# Substitutions in a Minibinder for a YdhG-like Protein

The target was a YdhG-like domain-containing protein from Paraglaciecola.

Target sequence: MEYILNTQEDKRERLLKVMTCIEQCAPLASLSMDYNMPTFRTEQGWISVANQKHYLSVYTCQAEHIAAYKMLYPKQKTGKGCINFSDKDAIDFAALTDVINNALSE

Starting binder sequence: NPNDSPEEKLRKALALDFKFKLRMMKAILNHYADLRKKAGLPDDALVKSARKAYNEIKRIGSSGRKTPAELEVLIGAVDVAMNALLSAIQAN

A model of the two together, with the target as the first chain:
Amino acid sequence: MEYILNTQEDKRERLLKVMTCIEQCAPLASLSMDYNMPTFRTEQGWISVANQKHYLSVYTCQAEHIAAYKMLYPKQKTGKGCINFSDKDAIDFAALTDVINNALSE
Amino acid sequence: NPNDSPEEKLRKALALDFKFKLRMMKAILNHYADLRKKAGLPDDALVKSARKAYNEIKRIGSSGRKTPAELEVLIGAVDVAMNALLSAIQAN
């Protein structure tokens, strides 16, 4: 909780929603603070979430894990295996569950 | 393997942690480099050194079975690069 208390209040709410979504999708995933980023691990893979200055990053271990999200939202800012949600971007949590399941169940 | 010695269990845990953290380093390095590219900036000293470190750490880590002490050295090198990269990302 101390990591969450150290972020901006508006960014904190989005971070908590993403973490809750991951916990609901993968309740057996271990949670640790790797490099001050909430990180969820299974034997199959990992997801890390980080508040950046002007966006929230969701990092996954492989490029294909976010492919379905990119198909639904081709204009969404992404990198190789990561989604970068600007402060203005809505997060489609239903689509995000596909990303989470691909990253942590594969 | 439940029959592994305590040292072998430690080595397997460190090997898994190293593999995981090296993948995180690649993702974070790519993110920082992309931030600079989108800002119209060339690779800076950090991108160049982190890319070189990533390639060297990956090469060493792939070159056969590692002891726990060797794995701890490799993880430490990843930690140094990760802390620098994340500090740079947070500053922007």

All structures here were computed rather than measured, so every effect on binding is a prediction.

## The helix 1 and helix 3 faces

The first candidate combined K21E, A27L and L86V. In binder helix 1, Lys21 lay against target Tyr35 and Ala27 against target Trp46, while Leu86 in helix 3 met target Tyr35 and Met37. Predicted affinity was lower, and the starting design remained the parent sequence. No reliable pose emerged, so the loss could not be assigned to the charge reversal or to either change in size.

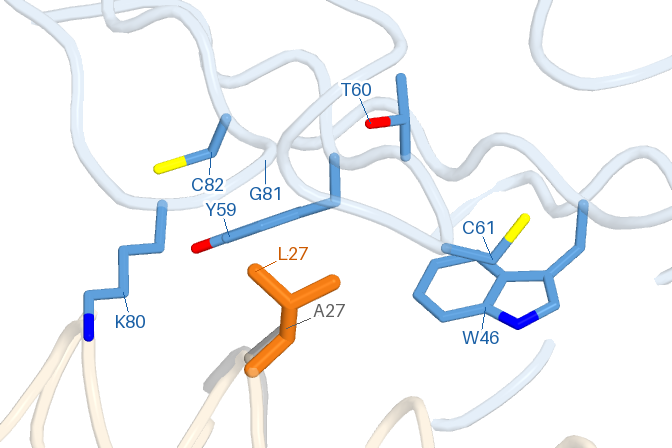
A27L near target Trp46, Tyr59 and Cys61, with the old side chain gray, the new one orange and target residues blue. Here and below, any dashes link polar atoms that lie close in one sampled model; a bond that most other predictions lack is treated as absent in the text.

Next came F20L, M82F and N92D. Binder Phe20 rested on target Arg41 and Trp46, Met82 touched target Tyr35, and the terminal Asn92 grazed target Lys53 and His54. The set was predicted to weaken binding and was dropped. Leu20 reached only Arg41, Phe82 stayed on Tyr35, and Asp92 had no steady partner. Although binder His31 gained contacts, others disappeared, including the salt bridge from binder Asp17 to target Arg41. Losing the ring at position 20 may have loosened this patch, but that substitution was not isolated.

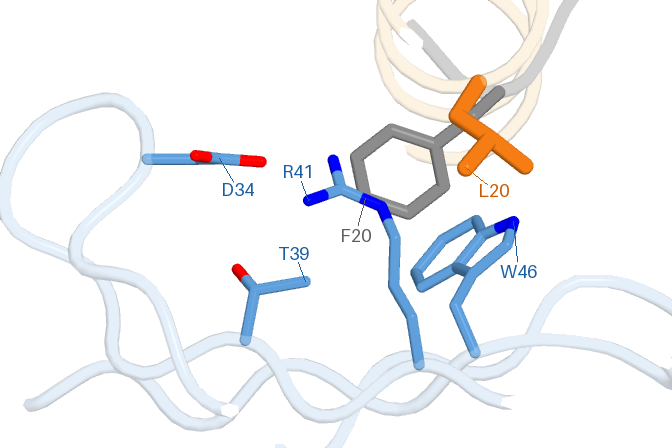
F20L beside target Arg41 and Trp46.

R23I replaced a helix 1 arginine that leaned on target Trp46. Predicted affinity was essentially unchanged, and the parent sequence was retained. Ile23 touched both Trp46 and target Cys61, suggesting that extra nonpolar contact here was not enough to help.

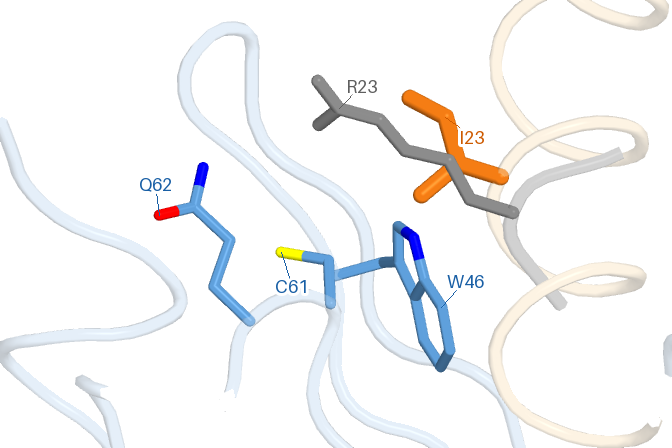
R23I beside target Trp46 and Cys61.

L35E, K38R and Q90V were then made together. Binder Leu35 and Lys38 brushed target Tyr55 and Thr78, respectively, while Gln90 in helix 3 hydrogen-bonded to target Gln52 and the Asn51 backbone. This candidate was far inferior by the score and could not be placed reliably on the target. Valine cannot form those side-chain hydrogen bonds, but the new charge at position 35 could also have been responsible.

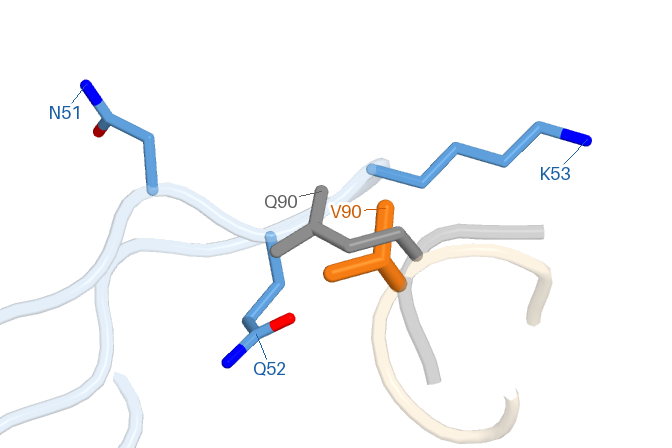
Q90V near target Asn51, Gln52 and Lys53.

## Around target Tyr35 and Trp46

L86K changed the helix 3 leucine lying against target Tyr35 and Met37. Predicted affinity was much higher, and this candidate became the parent sequence. Lys86 kept both partners, and binder Met24 gained a contact with target Thr39. Such small differences did not explain the size of the gain. Possibly the long, flexible lysine fitted better than a branched side chain, packing with its methylene groups while its charge stayed in water.

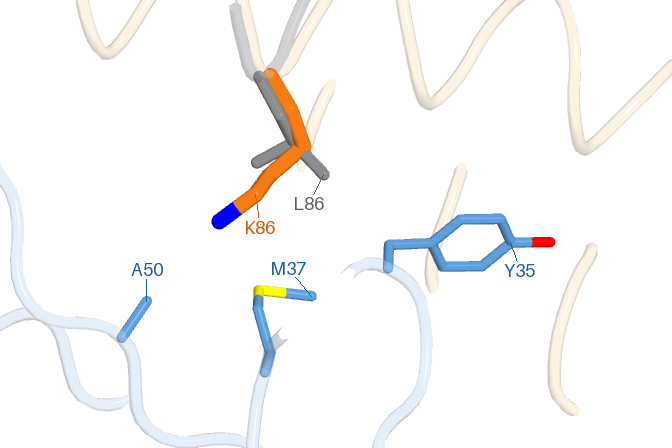
L86K beside target Tyr35, Met37 and Ala50.

R23Q returned to the binder arginine on target Trp46. It was predicted to stabilize the complex greatly and was carried forward with L86K. Gln23 hydrogen-bonded to Trp46 while resting against it and target Cys61, and binder Phe20 now reached target Gln44. Binder Met24, Ala27 and Lys38 lost their respective contacts with target Thr39, Trp46 and Thr78. Isoleucine had also removed the charge and reached Cys61 without benefit, so the new hydrogen bond was the likelier cause.

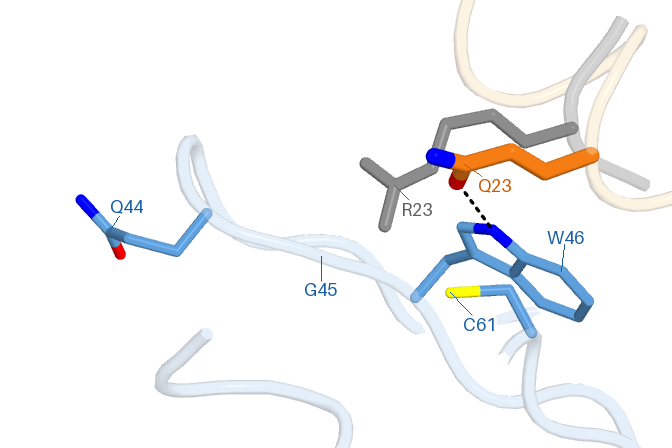
R23Q among target Gln44, Trp46 and Cys61.

D79R reversed the charge of a helix 3 aspartate that touched and hydrogen-bonded to target Tyr35. The substitution was predicted to weaken binding severely and was rejected. The model gave no dependable pose, but a long, positive side chain may have been hard to accommodate beside the tyrosine.

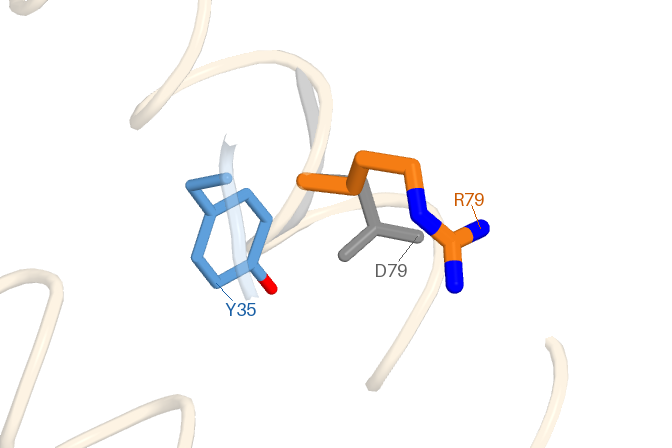
D79R near target Tyr35, with the candidate overlaid on the parent's pose.

M24Y put an aromatic ring in helix 1, where methionine nestled among target Asp34, Tyr35 and Trp46. Predicted affinity was far lower, so Met24 stayed. The binder adopted a different pose, in which Tyr24 met target Ile4, Leu16, Met19 and Leu31 and hydrogen-bonded to target Glu23. The rigid ring probably could not fit the space that the pliable methionine had occupied.

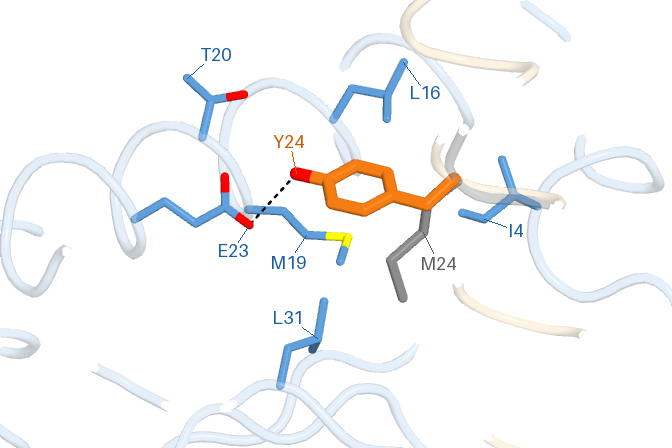
M24Y with target Ile4, Leu16, Met19, Glu23 and Leu31, the parent binder overlaid on the candidate's pose.

K21M removed the charge from a binder lysine that lay on target Tyr35, close to the likewise positive target Arg41. The candidate was far inferior by the score and was set aside. Met21 only skimmed those two residues, while binder Gln23 lost target Cys61 and binder Met24 lost Tyr35. The packing that lysine supported apparently mattered more than any repulsion it caused.

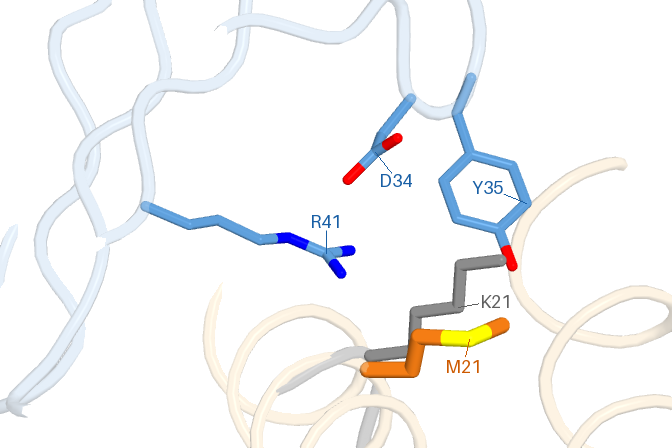
K21M near target Asp34, Tyr35 and Arg41.

## The flanks of the interface

L35M exchanged the helix 1 leucine at the edge of target Tyr55 for another nonpolar residue. Predicted binding was about the same, and the parent sequence stood. Met35 made the same glancing contact, consistent with little preference between these similarly sized side chains.

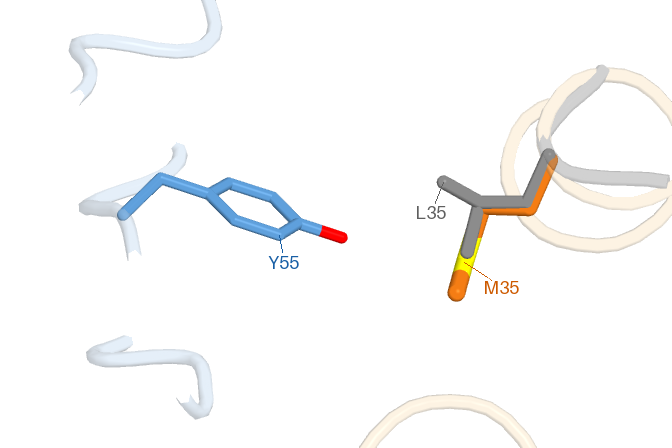
L35M near target Tyr55.

M82Y enlarged the helix 3 residue that bordered target Tyr35. It was predicted to destabilize the complex greatly, and no trustworthy pose was found. Together with the earlier set containing M82F, this suggested too little room for an aromatic ring.

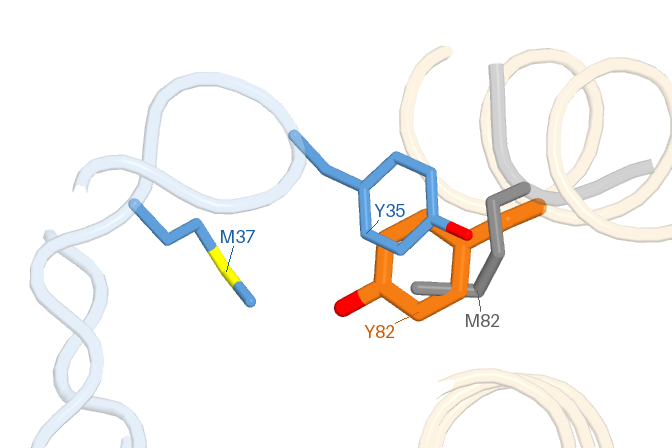
M82Y near target Tyr35 and Met37.

L16N placed a polar amide in helix 1, where leucine made only faint contact with target Glu43. Predicted affinity was much lower, and leucine was kept. Asn16 found no lasting partner. Binder Phe20 and Gln23 lost target Gln44 and Cys61, respectively, while binder Ala27 and Lys38 regained their earlier contacts. Helix 1 may have shifted, but the contacts did not clearly account for so large a loss.

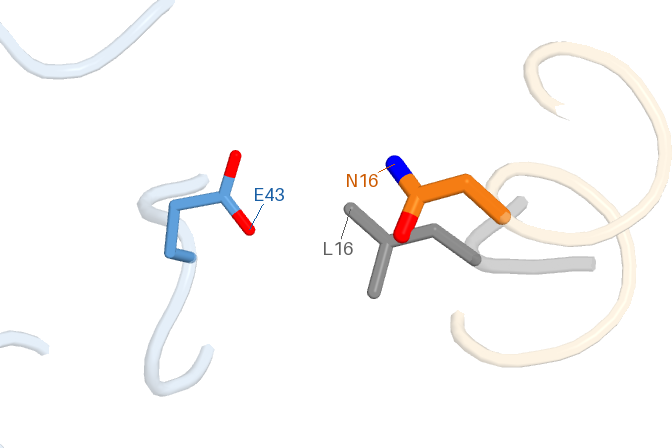
L16N near target Glu43.

L35K introduced a positive charge in place of the binder leucine that brushed target Tyr55. It was predicted to weaken binding sharply and was discarded, with no convincing pose to inspect. Methionine had been tolerated, whereas both candidates with a charge here fared badly. The position therefore seemed to need a nonpolar residue, perhaps to support the binder's own fold.

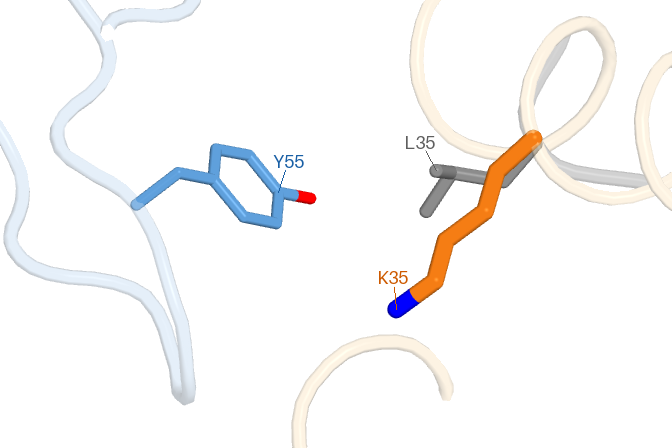
L35K near target Tyr55, with the candidate overlaid on the parent's pose.

## Around target Tyr35 and Met37

Another candidate combined I28L, M82A and N92S. Binder Ile28 in helix 1 sat against target Met37 and Tyr59, Met82 touched target Tyr35, and Asn92 lightly met target Lys53 and His54. The combination was predicted to strengthen binding, and all three substitutions entered the parent sequence. Leu28 added Tyr35 to the existing partners, Ala82 retained Tyr35, and binder Asn83 reached it too. Ser92 grazed only Lys53. The smaller residue at 82 and the reshaped one at 28 may have let both helices close around the tyrosine, although no single substitution could be credited.

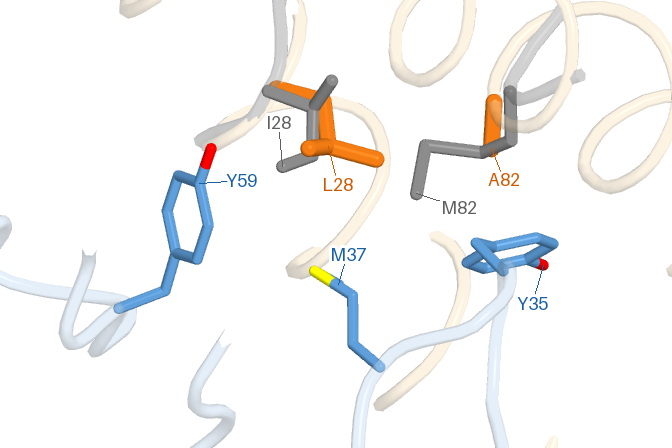
I28L and M82A around target Tyr35, Met37 and Tyr59.

K86R preserved the charge of the binder lysine lying across target Tyr35 and Met37. The candidate was comparable by the score, so lysine remained. Arg86 kept that packing and added hydrogen bonds to target Gln52 and the Tyr35 backbone. These bonds may have done little more than replace bonds to water.

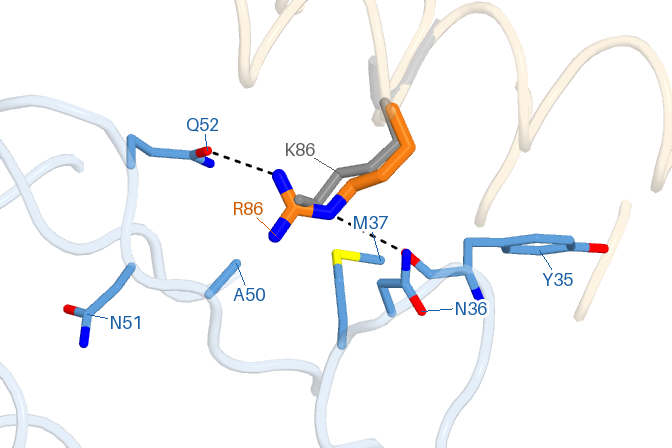
K86R among target Tyr35, Met37 and Gln52.

L16N, D79P and K86M were tested together. Binder Leu16 skimmed target Glu43, Asp79 hydrogen-bonded to target Tyr35, and Lys86 lay on target Tyr35 and Met37. Predicted affinity hardly changed, and the parent sequence was kept. Asn16 now hydrogen-bonded to the Glu43 backbone, Pro79 touched Tyr35 without a hydrogen bond, and Met86 held only Met37. Binder Met24 gained Met37 and binder Val78 gained Tyr35, while binder Leu28 and Asn83 lost the tyrosine. L16N had been very costly alone in an earlier parent sequence, so its effect appeared to depend on the accompanying residues.

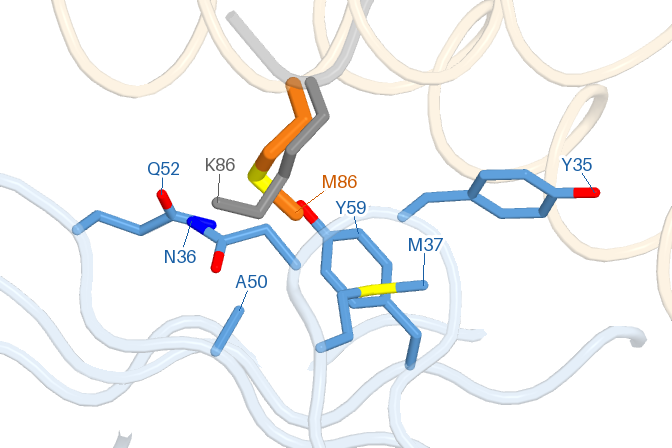
K86M near target Tyr35, Met37 and Gln52.

## The interface as a whole

The best design carried R23Q, I28L, M82A, L86K and N92S. Its interface was modeled with confidence, and its predicted affinity was far higher than that of the starting binder.

Final binder sequence: NPNDSPEEKLRKALALDFKFKLQMMKALLNHYADLRKKAGLPDDALVKSARKAYNEIKRIGSSGRKTPAELEVLIGAVDVAANALKSAIQAS

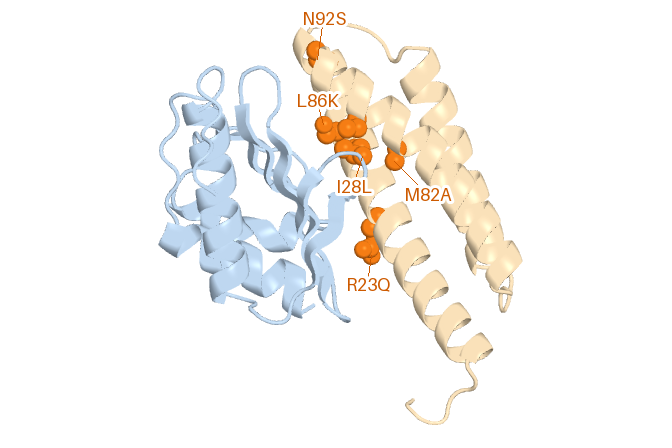
The final complex, with the target pale blue, the binder pale orange and side chains that differ from the start shown as orange spheres.

The predictions favored a binder that fitted closely around target Trp46 and Tyr35. At Trp46, this meant an aromatic Phe20, a hydrogen-bonding Gln23 and a flexible Met24 on the binder. Around Tyr35 and neighboring Met37, it meant binder Lys21, an aliphatic Leu28 paired with a small Ala82, and a long, flexible residue such as lysine or arginine at 86. Polar links ran from binder Asp17 to target Arg41, His31 to target Tyr55 and Tyr59, Asp79 to target Tyr35, and Gln90 to the target Asn51 backbone. Asp17 and His31 were never varied, and the Asp79 bond was dispensable in one combination.

The predictions disfavored aromatic rings at binder positions 24 and 82, a charge at 35, arginine at 79, and the tested replacements of Lys21. They also favored caution at lightly contacting residues such as Leu16 and Leu35, where a single polar substitution could greatly lower predicted affinity.